The surface this binder covers on the PpSP15-like protein of Sergentomyia schwetzi is mostly helical. It takes in a greasy stretch near the target's N-terminus and a neighbouring patch of aromatic, aliphatic and charged side chains. The binder is a 79-residue minibinder with two helices.

Target sequence: MKSLHIFILFALFMLGAAKKSGKLTPADKCRENIKTPQDEQCIGYCEYVHYKMISKDFKLETRHINQYKNVLVKYNGIDKAKANELLQLIKSCASKLKITKDMNRNDKCKQVTKYYQCIVVDSNLLEYDRYAQAMIAYDATIKLKP

Starting design: MTLKEKLEKNIENNIKRFERLVEIFLNFVKLVEENGGEVSEEEIEKFEKEFGDALALFIRHFYHLEFLIKLYLEEKRKQ

Structure prediction before any mutation:
Amino acid sequence: MKSLHIFILFALFMLGAAKKSGKLTPADKCRENIKTPQDEQCIGYCEYVHYKMISKDFKLETRHINQYKNVLVKYNGIDKAKANELLQLIKSCASKLKITKDMNRNDKCKQVTKYYQCIVVDSNLLEYDRYAQAMIAYDATIKLKP
Amino acid sequence: MTLKEKLEKNIENNIKRFERLVEIFLNFVKLVEENGGEVSEEEIEKFEKEFGDALALFIRHFYHLEFLIKLYLEEKRKQ
Repeated sequence: MKSLHIFILFALFMLGAAKKSGKLTPADKCRENIKTPQDEQCIGYCEYVHYKMISKDFKLETRHINQYKNVLVKYNGIDKAKANELLQLIKSCASKLKITKDMNRNDKCKQVTKYYQCIVVDSNLLEYDRYAQAMIAYDATIKLKP
Repeated sequence: MTLKEKLEKNIENNIKRFERLVEIFLNFVKLVEENGGEVSEEEIEKFEKEFGDALALFIRHFYHLEFLIKLYLEEKRKQ
């Protein structure tokens, strides 16, 4: 019984702690109004736009690819010695995107999710715990208006 | 690494990140008990920051695990 009470208090505290941010970061903003599975499909795209890692019109330019690499190096998501390998991986993953003007938004977001998968999941270059710590550190530097 | 191995590694990391949250919380409970219920505002702020940072990391791991599970189930459906 004491273990159940502690668990309940812990769970209630976690809910309260989640509400205490006086700042709205991209991670928070992009999850603010998720109502459908189609909304969930675009969370990654939404974050990448705020991180300047893709354009609002779903275009991956050299500046966006460099931004992704630079953030991961700066926030220790990967060793500096592997920065060029990372850059080449991101370029390769970017070249695999199949986004056309005829596609609806959700299909474009699916392509961006495949881009994430290519870089973070399918490759063996990034370790997720370290990647997540870097992205959280970067996310925390960005303050969005409500 | 295979998708299964990445999923298993991610499960291990999720457990580790949850255990860290529990550790931070229980350490604070112990501090409160040792001080007879009296903790400074500075101690509360330190706890809130430490717990909040750990929570953000756990949440990202949890969403990534959910994504990996979906990928793994899709892979198995094709077999």

Nothing here is measured in a lab: the structures are predicted, and a computed score for the interface decides each outcome. Every mutant is made from the working design, the best so far, and compared with it.

What does F47M, in the binder's second helix, do? It leaves the score about level. Methionine rests against target F13 as phenylalanine did, so an aromatic ring seems unnecessary here. The working design keeps F47.

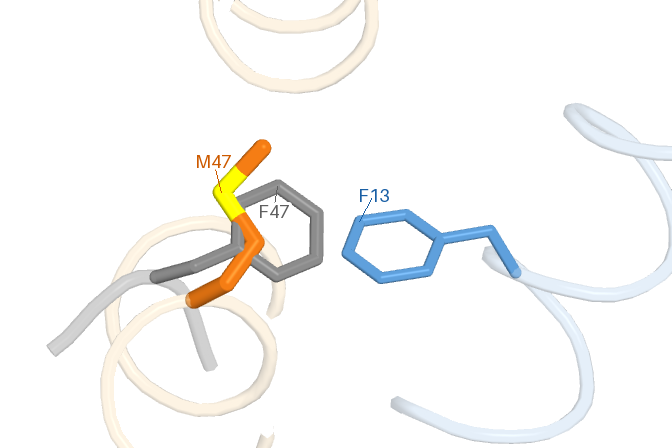
F47M beside target F13, with the old side chain gray, the new one orange and target residues blue. Throughout, dashed lines are the polar contacts of just the one model drawn; a bond that most other predictions lack is treated as absent in the text.

How does R60F, further along that helix, fare? It is far inferior by the score, and the model cannot place the binder with confidence. Although near the like-charged target R31, the arginine forms a salt bridge with target E47, hydrogen bonds to Y51 and through backbone to Y128, and lies against I136. Phenylalanine's ring can supply neither charge nor hydrogen bonds, which probably explains the collapse.

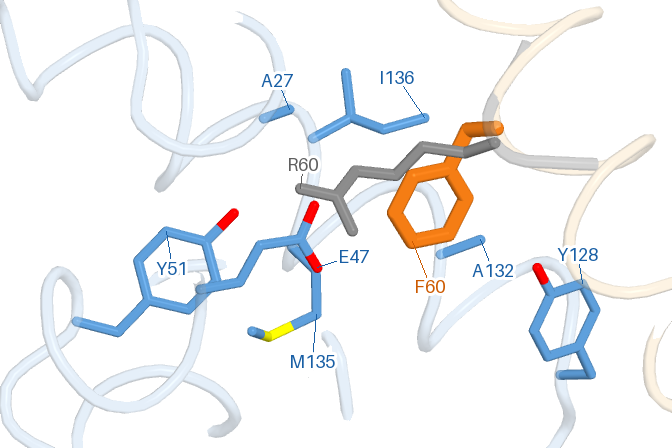
R60F with target E47, Y51, Y128 and I136.

What follows from L55Q, also in the second helix? The score hardly moves. Leucine touches target A17, whereas glutamine leans on target M14. The position appears to tolerate a polar side chain, but L55 stays.

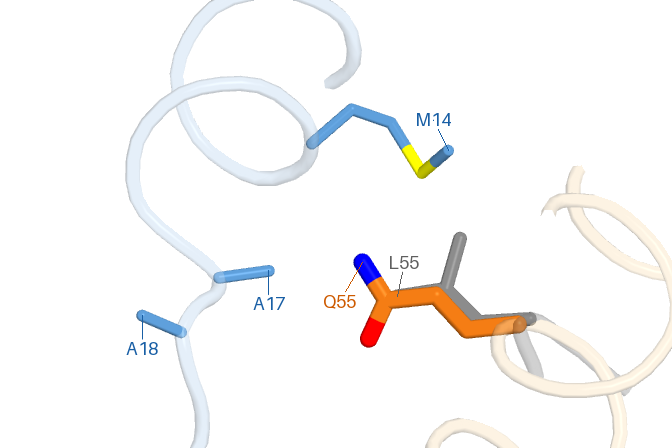
L55Q near target M14, A17 and A18.

How does H61D compare? This mutant is inferior by the score. Histidine sits against target Y128 and D129 and hydrogen bonds to D129. Aspartate bonds to Y128 instead and puts a negative charge beside D129, so the lost bond and the repulsion may both count.

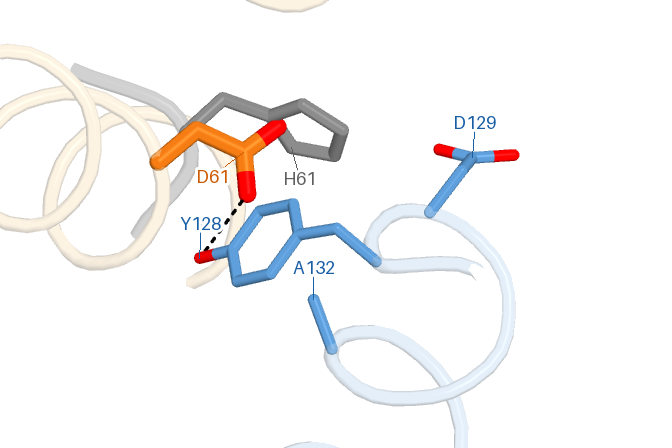
H61D with target Y128, D129 and A132.

And H64Q, one helical turn on? By the score it is superior, and it enters the working design. Glutamine retains the hydrogen bond to target Y116 and the contact with Y128, while giving up histidine's packing against Y116. A flexible amide may suit that bond better, though the contacts alone do not explain the gain.

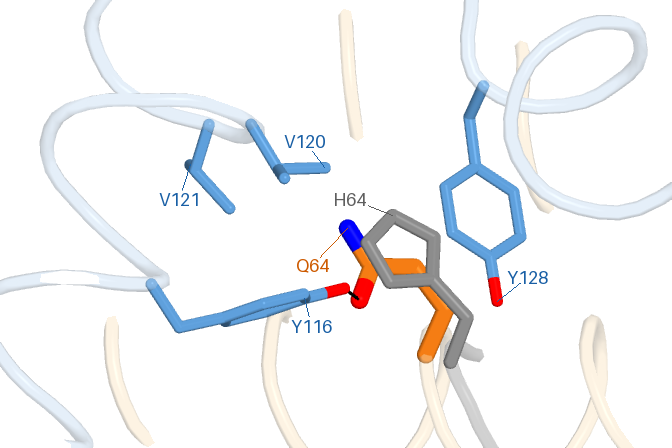
H64Q among target Y116, V120, V121 and Y128.

What does the same exchange do at H61Q? The result is inferior by the score. Glutamine still touches target Y128 but neither packs against D129 nor bonds to it. Since this substitution adds no charge, the cost shared by both replacements of H61 is probably the lost hold on D129.

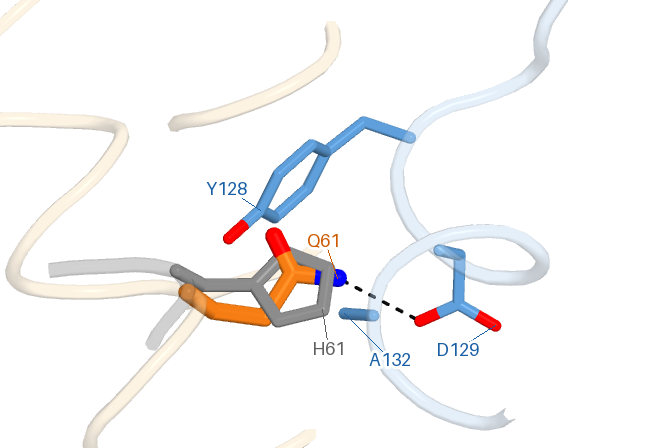
H61Q with target Y128, D129 and A132.

What happens to F47M now that Q64 is present? Again the score is essentially unchanged. Either side chain covers target F13, and phenylalanine remains.

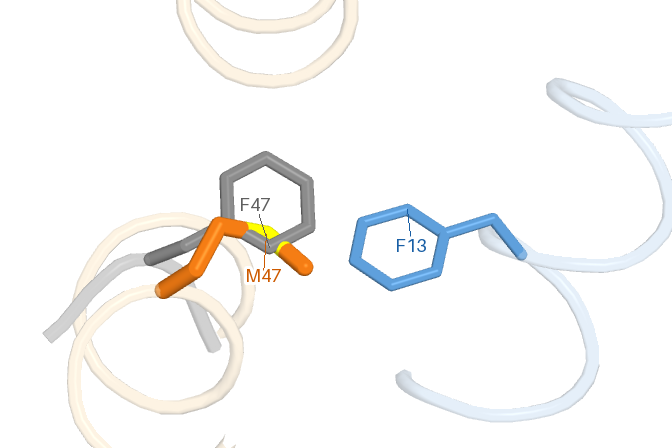
F47M next to target F13.

What about L3G, near the start of the first helix? The score finds it far inferior. Leucine only grazes target V121 and glycine makes no lasting contact, a loss too small to explain the result. Glycine may loosen the helix: nearby binder K6 loses a bond to the backbone of target S123, and binder A56 and L57 also lose contacts.

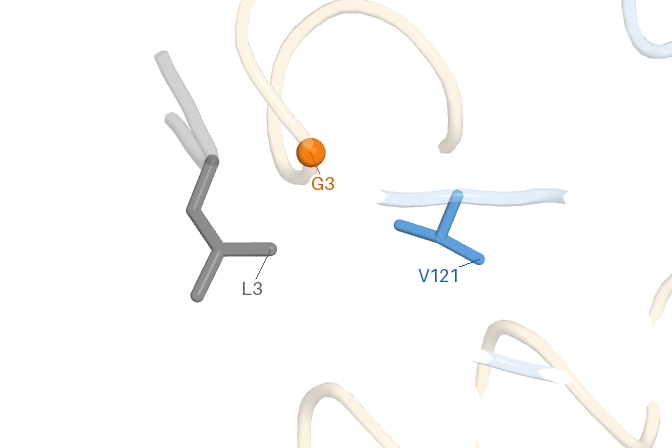
L3G near target V121.

How do Q64V, F67W and L71S perform together in the second helix? They are far inferior by the score, with no reliable placement of the binder. Valine cannot make glutamine's hydrogen bond to target Y116. Tryptophan may crowd the site that phenylalanine fills among target T113, Y116, Q117 and V121, and serine offers less than leucine to lay against Q117. Any of the three could be responsible.

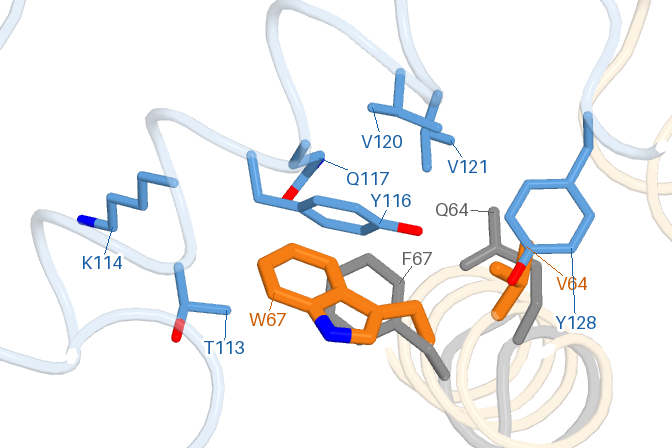
F67W and Q64V laid onto the earlier design's pose, with target T113, Y116, Q117, V121 and Y128.

Where does Y63E, in the same helix, leave the design? It comes out superior by the score and is carried forward. Tyrosine lies against target R31, while glutamate forms a salt bridge with it. The charge pairing may help, but so may removal of the bulky ring.

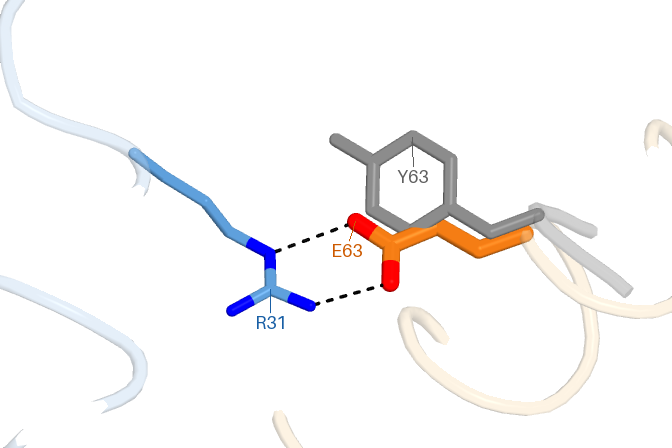
Y63E beside target R31.

What is the effect of its neighbour, F62Y? The score barely registers it. Neither ring has a persistent contact with the target, so the added hydroxyl apparently has little to do. F62 is retained.

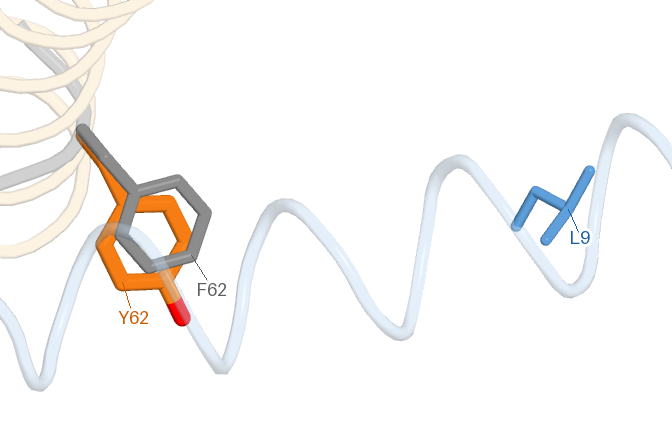
F62Y with target L9.

How does K6L, in the first helix, turn out? It is inferior by the score. Lysine packs against target V121 and hydrogen bonds to both its backbone and N124. Leucine only brushes target V121 and Y128, and the binder shifts position, suggesting that those bonds help locate this end of the helix.

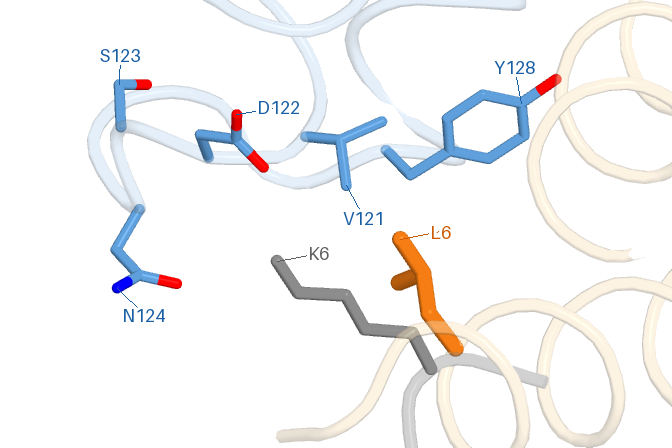
K6L with target V121, S123, N124 and Y128.

What does F67E do by itself? By the score, it is far inferior. Of phenylalanine's partners, target T113, Y116, Q117 and V121, glutamate keeps only Y116, and the binder settles differently. A charged group is probably a poor replacement for a ring that covers so much surface.

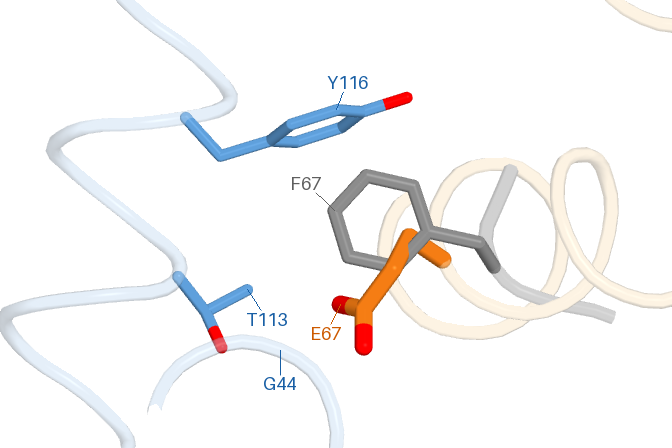
F67E, with the old binder laid onto the new pose, near target G44, T113 and Y116.

How does K6R compare? The two designs are about equal by the score. Arginine preserves lysine's contacts with target V121 and N124 and adds a bond to the backbone of S123. Taken with K6L, this suggests that a long hydrogen-bond donor is what matters. K6 stays.

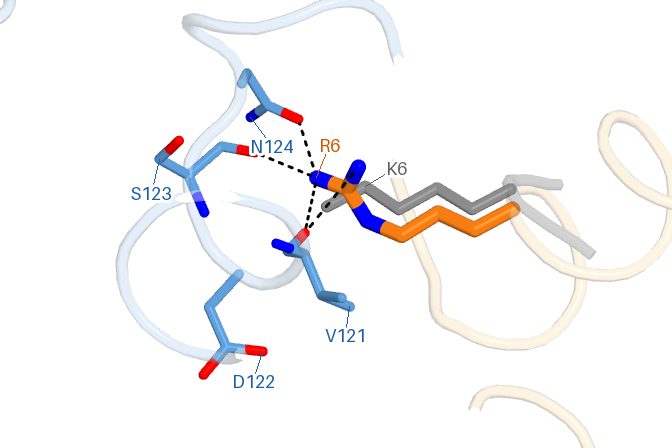
K6R with target V121, S123 and N124.

What comes of combining L55K, A56K and E66K in the second helix? The mutant is superior by the score, and all three join the working design. L55 has no stable target contact at this stage, but K55 lies along target M14 and bonds to its backbone. K56 trades alanine's packing on target I136 for glancing contact with it and D28. K66 forms a salt bridge with target E40, which the like-charged E66 did not engage. These new polar contacts plausibly help, but no single substitution can be credited.

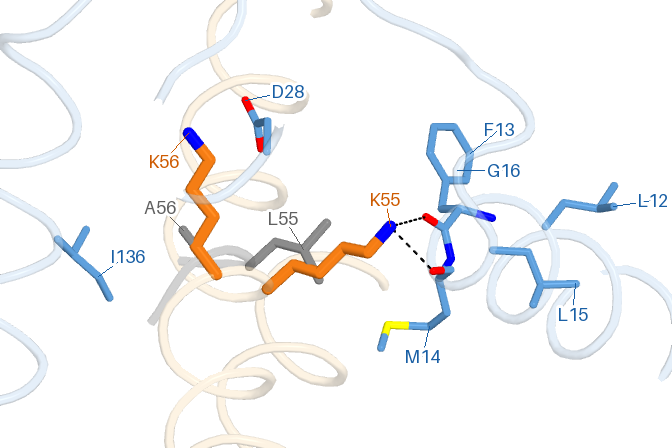
L55K and A56K near target M14, D28 and I136.

What about N10R, V22I and N35K together in the first helix? This combination proves far inferior by the score. Asparagine 10 just skims target Y128, whereas arginine packs against it and bonds to Y116 and the V120 backbone. I22 touches target F10 as valine did, and position 35 stays clear of the target. Elsewhere, binder E33 loses its salt bridge to target K2, and binder L57 loses contact with target A132. The contacts do not clearly explain so large a drop, but they show that added bonds need not improve a design.

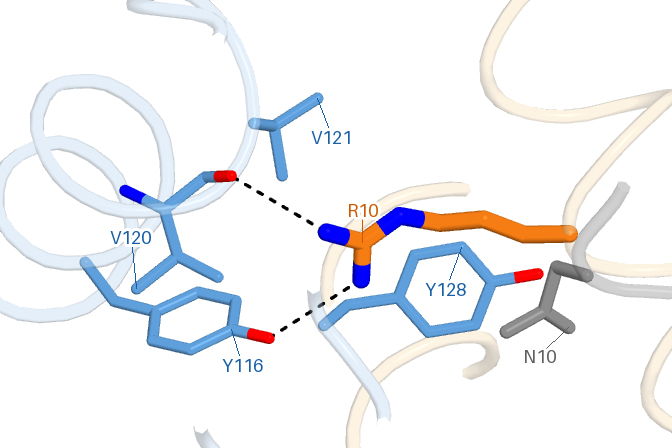
N10R among target Y116, V120, V121 and Y128.

How does E63L fare? It scores about the same, so E63 remains. Leucine gives up the salt bridge and scarcely reaches target R31. The bridge therefore seems dispensable in this background, and the earlier gain may owe something to removing tyrosine.

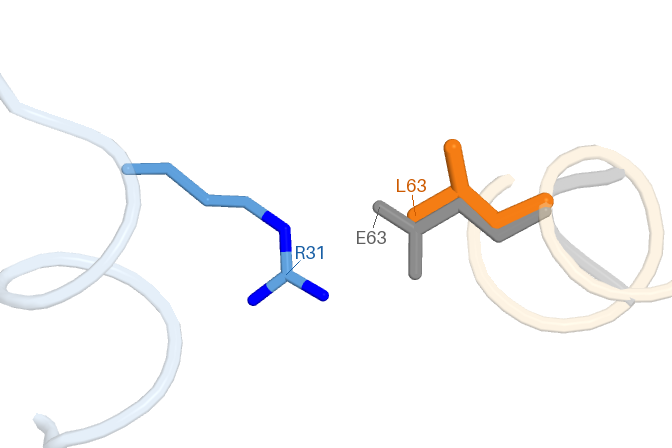
E63L beside target R31.

The best design overall carries L55K, A56K, Y63E, H64Q and E66K. It is far superior to the start by the score, and its interface is predicted with confidence.

Final design: MTLKEKLEKNIENNIKRFERLVEIFLNFVKLVEENGGEVSEEEIEKFEKEFGDAKKLFIRHFEQLKFLIKLYLEEKRKQ

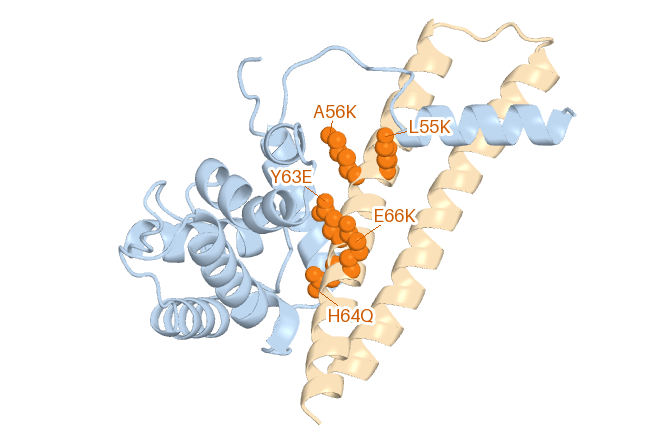
The final complex, with the target pale blue, the binder pale orange and side chains that differ from the start as orange spheres.

The predictions favor a binder with arginine at 60 reaching target E47 and Y51, histidine at 61 bonding to target D129, and phenylalanine at 67 covering target T113, Y116, Q117 and V121. They also favor glutamine at 64 for target Y116, and lysine or arginine at 6 for target V121 and N124. Hydrophobic binder residues, including F18, L21, F25 and F51, cover the target's greasy stretch around F10, F13 and M14, and methionine serves as well as phenylalanine at 47. Glutamate or leucine suits 63, while lysines at 55, 56 and 66 are favored as a set. The changes to avoid, by these predictions, are stripping the polar groups from 6 or 60, breaking the bond from 61 to target D129, putting an acid at 67 and placing glycine at 3.